# A nanobody against a DbpA RNA-binding domain

Target, a DbpA RNA binding domain-containing protein from an unclassified Oleiphilus (possibly a single domain of it): AKGDYPQADWVSIEVSGGKRDKVRPGDLLGALTAKGGLDGSDVGKIRIVPNASFVAVKADLARKALNMLNEGNIKGRKFRARKLK

Starting nanobody: EVQLVESGGGLVQPGGSLRLSCTASGMTSRIAGMGWYRQAPGNQRELAATIYIPDTTEYADSVKGRFTISRDKNTVYLQMNSLKPEDTAVYYCHLRLFPASSPGNEYWGQGTQVTVSS

Backbone model:
């Protein structure tokens, strides 16, 4: 039976920088929770791989999260962020 | 005011284990992350391990598989197994509060010495 949809409450955002770019989970958390951004409780698990990073955010805050990541700097550099399906 | 109380350092033989702990108090906002950085004489301070809310962990390559970080409320623990002489350093507790982008929201402990020697 179809119960609740707790997984539909979260989306994954891909960032075009990873371990090789020295991106750390704290950098993503900081960018997302900067002034005007998300609350810490709206950010979920972060995974850093060599050439990309992934961060879970609450689904209704995905556009805001994308704005914070695309408009902000990480390590003084700009990276592109996109929502995954 | 924010205070970090560290314990668990000491002298140990190679192959031995130590468990560090650090308890944070006096925070004015929620904890974003807690962890440990280390500094050997003549070297720069480097990450050993950090745990971020809700459960993301980060380890330096040099300790991965040997060190385990965990957190219980305001206390972070670092279980250090299979210790090597290269792990000799002062280990500093690190705390980051929200908003996590602010440089003024990081705090450091006074450090605890870990010495791995025969």

The site on the target combines a glycine-rich helical surface (Pro25, Gly26, Leu29, Gly30, Thr33, Gly40) with a strand (Gly44, Lys45, Ile46) and the charged residues Lys19, Arg24 and Asp39. The nanobody meets it through all three CDR loops and part of its framework. Residues are numbered sequentially along each chain, not by an antibody convention.

All structures and mutational effects here are computed predictions, not measurements. Each trial is compared with the working design, initially the starting nanobody.

## 1. R30K/D55E

R30K/D55E leaves predicted binding essentially unchanged. The binder's Arg30, in CDR1, forms a salt bridge with target Asp39, and Asp55, in CDR2, grazes target Lys45. Both replacements keep their charge, but neither holds a steady contact, suggesting that these interactions contribute little. The working design stays as it is.

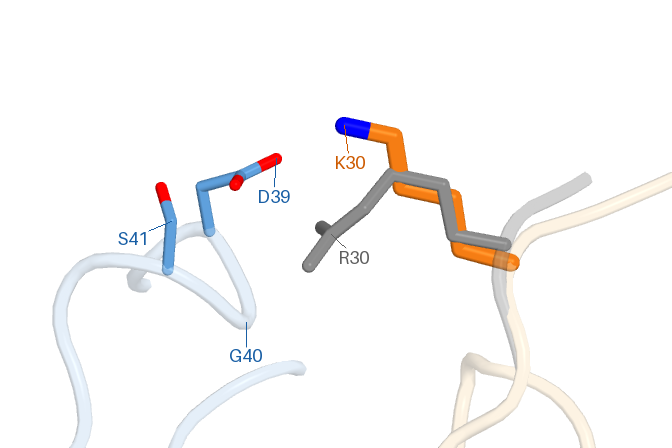
R30K near target Asp39, Gly40 and Ser41, with the old side chain gray, the new one orange and target residues blue. The close-ups each come from a single predicted structure, whose polar contacts are dashed; the description keeps to bonds found in a majority of the models.

## 2. A32Y/A100V

A32Y/A100V is predicted to destabilize the complex severely. Ala32 in CDR1 only brushes target Leu29, while Ala100 in CDR3 rests against it. The variant has no reliable placement on the target. A bulky ring or a branched side chain may crowd this spot, but their effects cannot be separated.

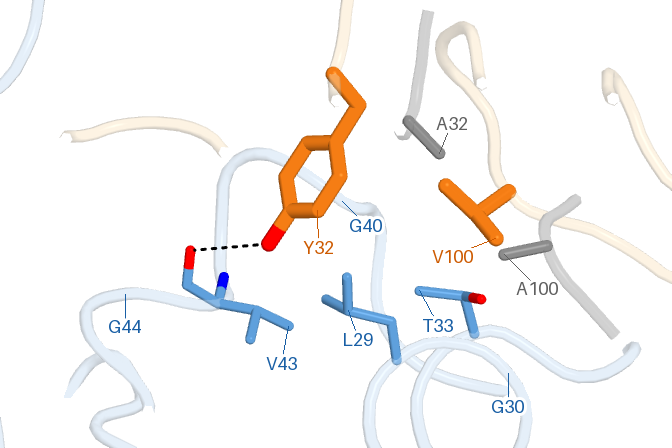
A32Y/A100V near target Leu29, Gly30 and Thr33.

## 3. T56N/F98A

With T56N/F98A, the modelled interaction gets much weaker and the binding mode becomes uncertain. Thr56 in CDR2 touches target Pro25 and Ile46 and hydrogen-bonds to the Ile46 backbone. Phe98 in CDR3 covers target Leu29, Thr33 and Gly40. Asparagine changes the hydrogen-bonding geometry and alanine removes the ring, so either could be responsible.

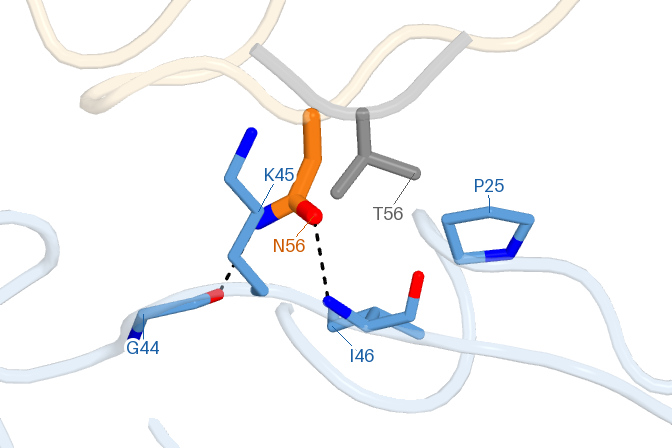
T56N beside target Pro25, Lys45 and Ile46.

## 4. E58I

E58I is expected to reduce affinity sharply. Glu58 in CDR2 lies against target Arg24 and Pro25 and forms a salt bridge with the arginine. Isoleucine offers nonpolar surface but no countercharge, and no convincing complex emerges. This single change suggests that the ion pair is an anchor.

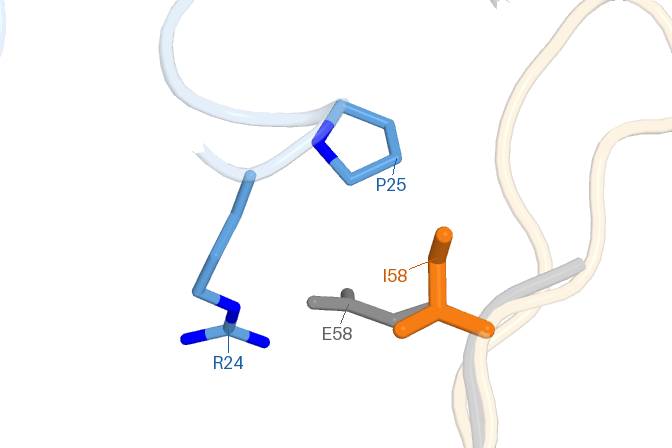
E58I overlaid on the working design's pose, with target Arg24 and Pro25.

## 5. F98Y

F98Y is predicted to weaken binding. The binder's new tyrosine still reaches target Thr33 and Gly40 but loses phenylalanine's contact with Leu29. The added hydroxyl, which is costly to bury without a partner, may shift the ring away from the leucine. Phe98 stays.

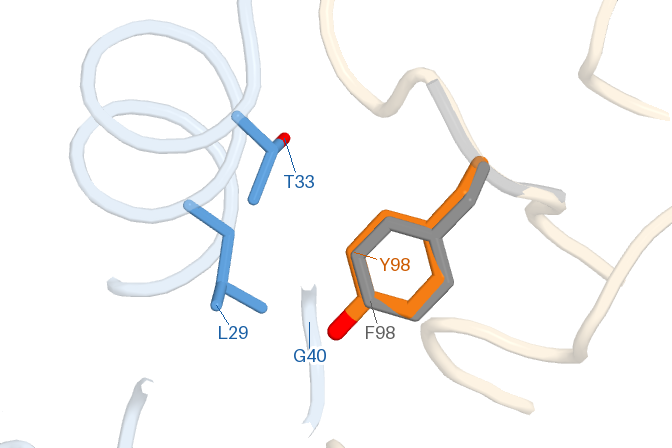
F98Y with target Leu29, Thr33 and Gly40.

## 6. I53D/D55E

I53D/D55E is inferior by the score. Ile53 in CDR2 sits against target Gly40, whereas Asp53 makes no lasting contact, and Glu55 again loses the light touch on target Lys45. Because D55E was part of a neutral pair in trial 1, replacing a nonpolar contact with a charge at 53 is the likelier cause.

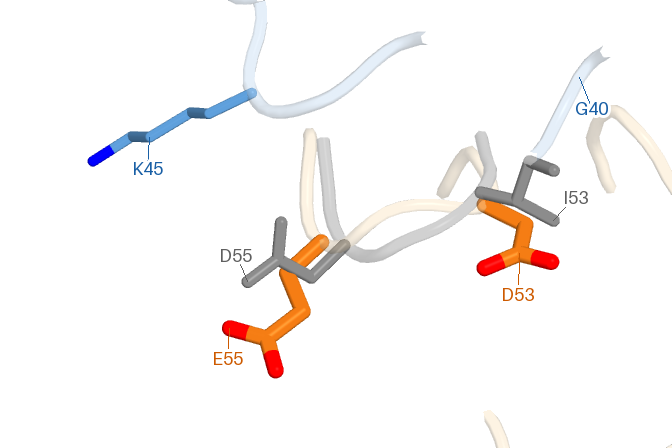
I53D/D55E near target Gly40 and Lys45.

## 7. Y52Q/F98L

Y52Q/F98L is predicted to destabilize the complex greatly, leaving its arrangement unresolved. Tyr52 in CDR2 lies over target Pro25 and Gly26, and Phe98 over Leu29, Thr33 and Gly40. Flat rings suit the shallow surface that glycines expose, and glutamine and leucine probably cover it less well. Their individual effects are unknown.

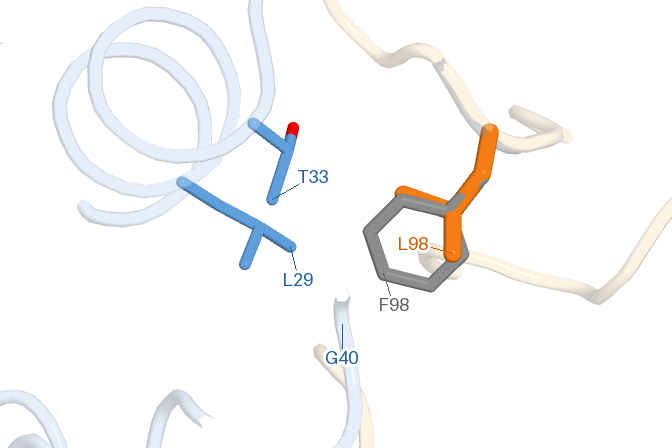
F98L overlaid on the working design's pose, with target Leu29, Thr33 and Gly40.

## 8. E58Y/A100K

For E58Y/A100K, a large drop in affinity is expected, and no dependable pose is found. Tyrosine cannot replace the binder's salt bridge to target Arg24, while lysine brings a charge to a position facing the hydrophobic target Leu29. Judging from trial 4, losing Glu58 might suffice.

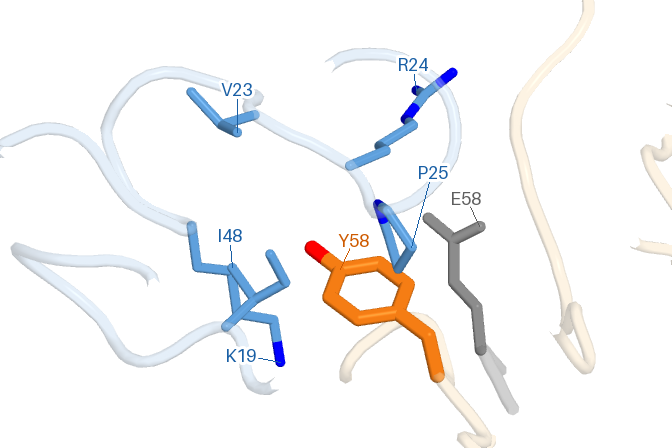
E58Y with target Lys19, Arg24 and Pro25.

## 9. E58V/F98Y

E58V/F98Y is far inferior by the score. Valine removes the charge facing target Arg24, and Tyr98 already gave up target Leu29 when tried alone. That single mutant still settled on the target and this pair does not, which again points to a need for Glu58.

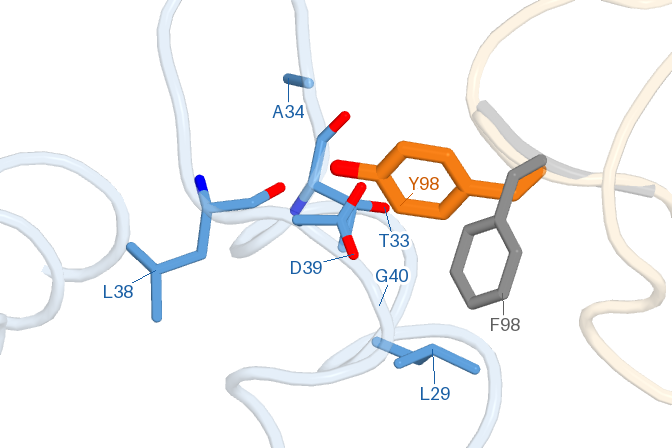
F98Y overlaid on the working design's pose, with target Leu29, Thr33 and Gly40.

## 10. Y52N/D55L

Y52N/D55L is predicted to weaken binding markedly, with no well-defined complex. Asparagine takes away the binder's ring over target Pro25 and Gly26, and leucine removes the acid near target Lys45. As Asp55 makes only a glancing contact, the ring is the stronger suspect, though it is not isolated here.

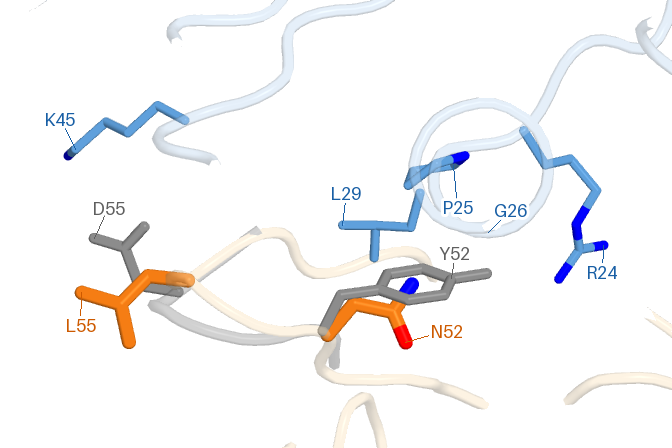
Y52N/D55L near target Pro25, Gly26, Leu29 and Lys45.

## 11. A100M

A100M is predicted to stabilize the complex. The binder's Ala100 reaches only target Leu29, whereas methionine also covers Gly26 and Gly30. Its flexible, nonpolar chain appears to fill the space these glycines leave along the helix. Met100 enters the working design.

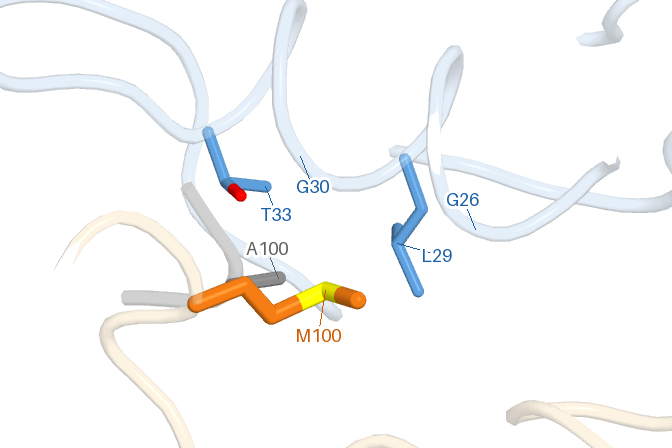
A100M with target Gly26, Leu29, Gly30 and Thr33.

## 12. D55G/E58R

D55G/E58R makes the modelled interaction far weaker, and the nanobody no longer docks convincingly. Glycine removes the side chain beside target Lys45, and arginine puts a like charge where Glu58 paired with target Arg24. Repulsion is plausible, although the other mutation may contribute. The Met100 design is kept.

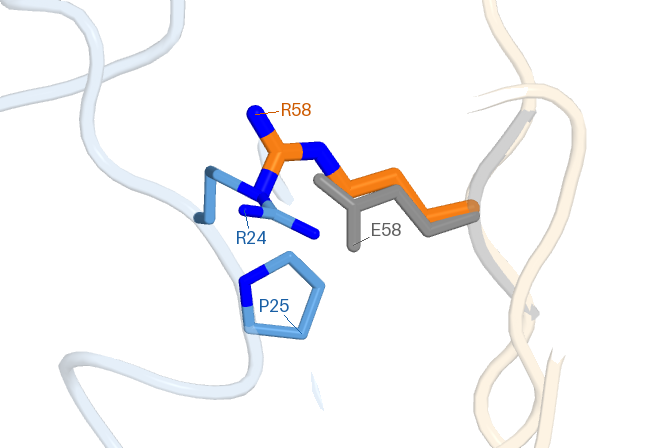
E58R overlaid on the working design's pose, with target Arg24 and Pro25.

## 13. I53V/P54G

I53V/P54G is expected to enhance affinity. In CDR2, Val53 keeps isoleucine's contact with target Gly40 and adds Leu29. Pro54 rested on target Gly44, while its replacement skims Val43, Gly44 and Lys45. A smaller, more flexible loop tip may settle more comfortably, but neither mutation can be credited alone. Both are carried forward.

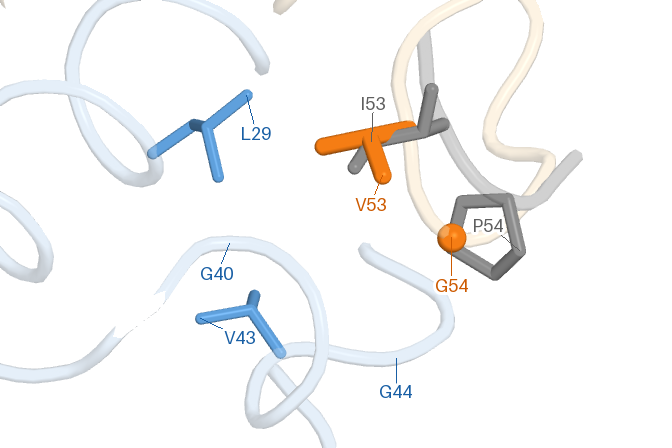
I53V/P54G with target Leu29, Gly40, Val43 and Gly44.

## 14. Y52S

Y52S is predicted to weaken binding drastically. In the working design, the binder's Tyr52 now spans target Leu29 as well as Pro25 and Gly26. Serine is too short to cover that patch, and the pose becomes unreliable. This isolated change supports the inference that the ring also mattered in trials 7 and 10.

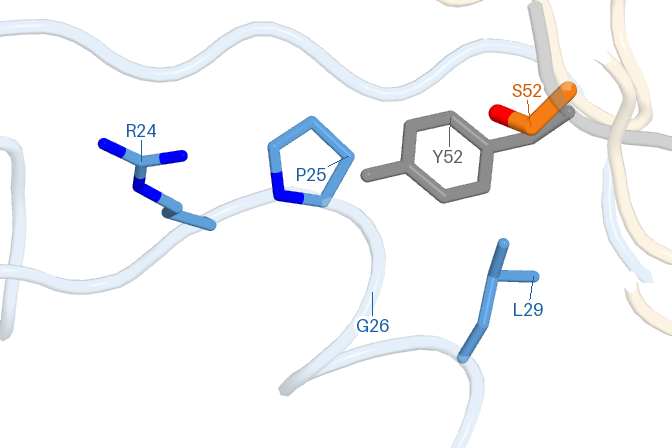
Y52S with target Pro25, Gly26 and Leu29.

## 15. G54A/M100P

With G54A/M100P, the modelled interaction gets stronger. The binder's Ala54 sits firmly on target Gly44, replacing glycine's light contacts. Pro100, however, retains target Gly30 while giving up Gly26 and Leu29, and Tyr52 also loses Leu29. The contacts therefore do not readily explain the gain, though both mutations may usefully stiffen their loops. Both join the working design.

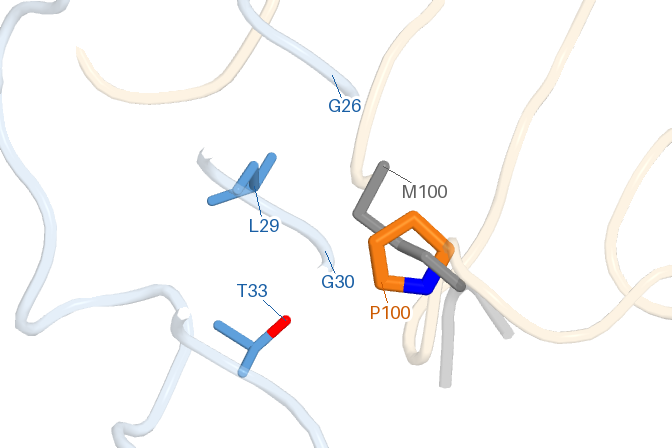
M100P with target Gly26, Leu29, Gly30 and Thr33.

## 16. T56Y/E58D

T56Y/E58D is expected to reduce affinity steeply and yields no trustworthy pose. Tyrosine may be too large for the place where the binder's Thr56 hydrogen-bonds to the backbone of target Ile46. Aspartate keeps the charge of Glu58 but may fall short of target Arg24. Either could account for the loss, and neither is kept.

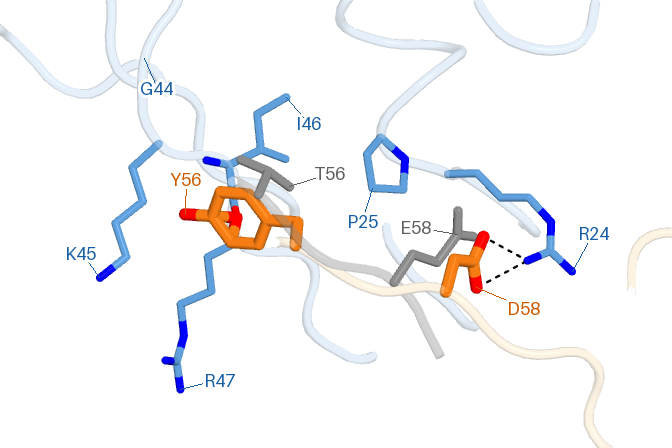
T56Y/E58D with target Arg24, Pro25, Lys45 and Ile46.

## What the target asks of a binder

The best design comes from trial 15 and differs from the start by I53V/P54A/A100P. It has a confidently modelled interface and is far superior to the starting nanobody by the score.

Final sequence: EVQLVESGGGLVQPGGSLRLSCTASGMTSRIAGMGWYRQAPGNQRELAATIYVADTTEYADSVKGRFTISRDKNTVYLQMNSLKPEDTAVYYCHLRLFPPSSPGNEYWGQGTQVTVSS

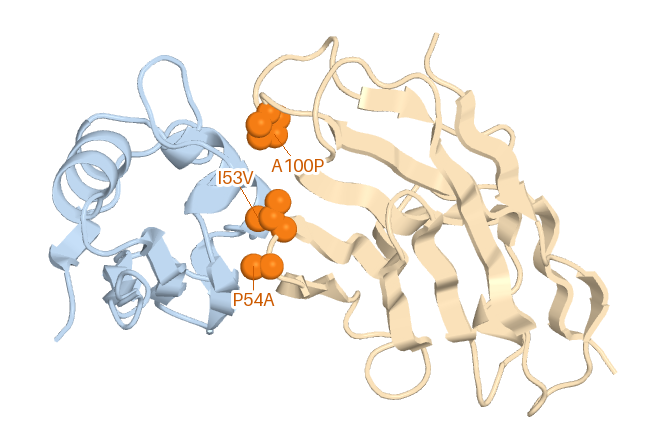
The final complex, with the target pale blue, the binder pale orange and the side chains that differ from the start as orange spheres.

The predictions favor a binder that keeps Glu58 paired with target Arg24, Tyr52 over target Pro25 and Gly26, and Phe98 across target Leu29, Thr33 and Gly40. Thr56 and its hydrogen bond to the target backbone also seem worth keeping, although it was only changed in pairs. The binder's Tyr37 hydrogen-bonds to target Arg24 and its Asp61 pairs with target Lys19, but neither was tested. The bridge from Arg30 to target Asp39 appears dispensable.

The predicted gains come from nonpolar side chains fitted to the glycine-rich surface: valine at 53 against target Leu29, alanine at 54 against Gly44, and methionine or, together with Ala54, proline at 100 against Gly30. The predictions argue against losing the glutamate at 58, removing the ring at 52 or adding a hydroxyl at 98. Less certainly, they also disfavor a charge at 53 and a bulky ring at 32 or 56.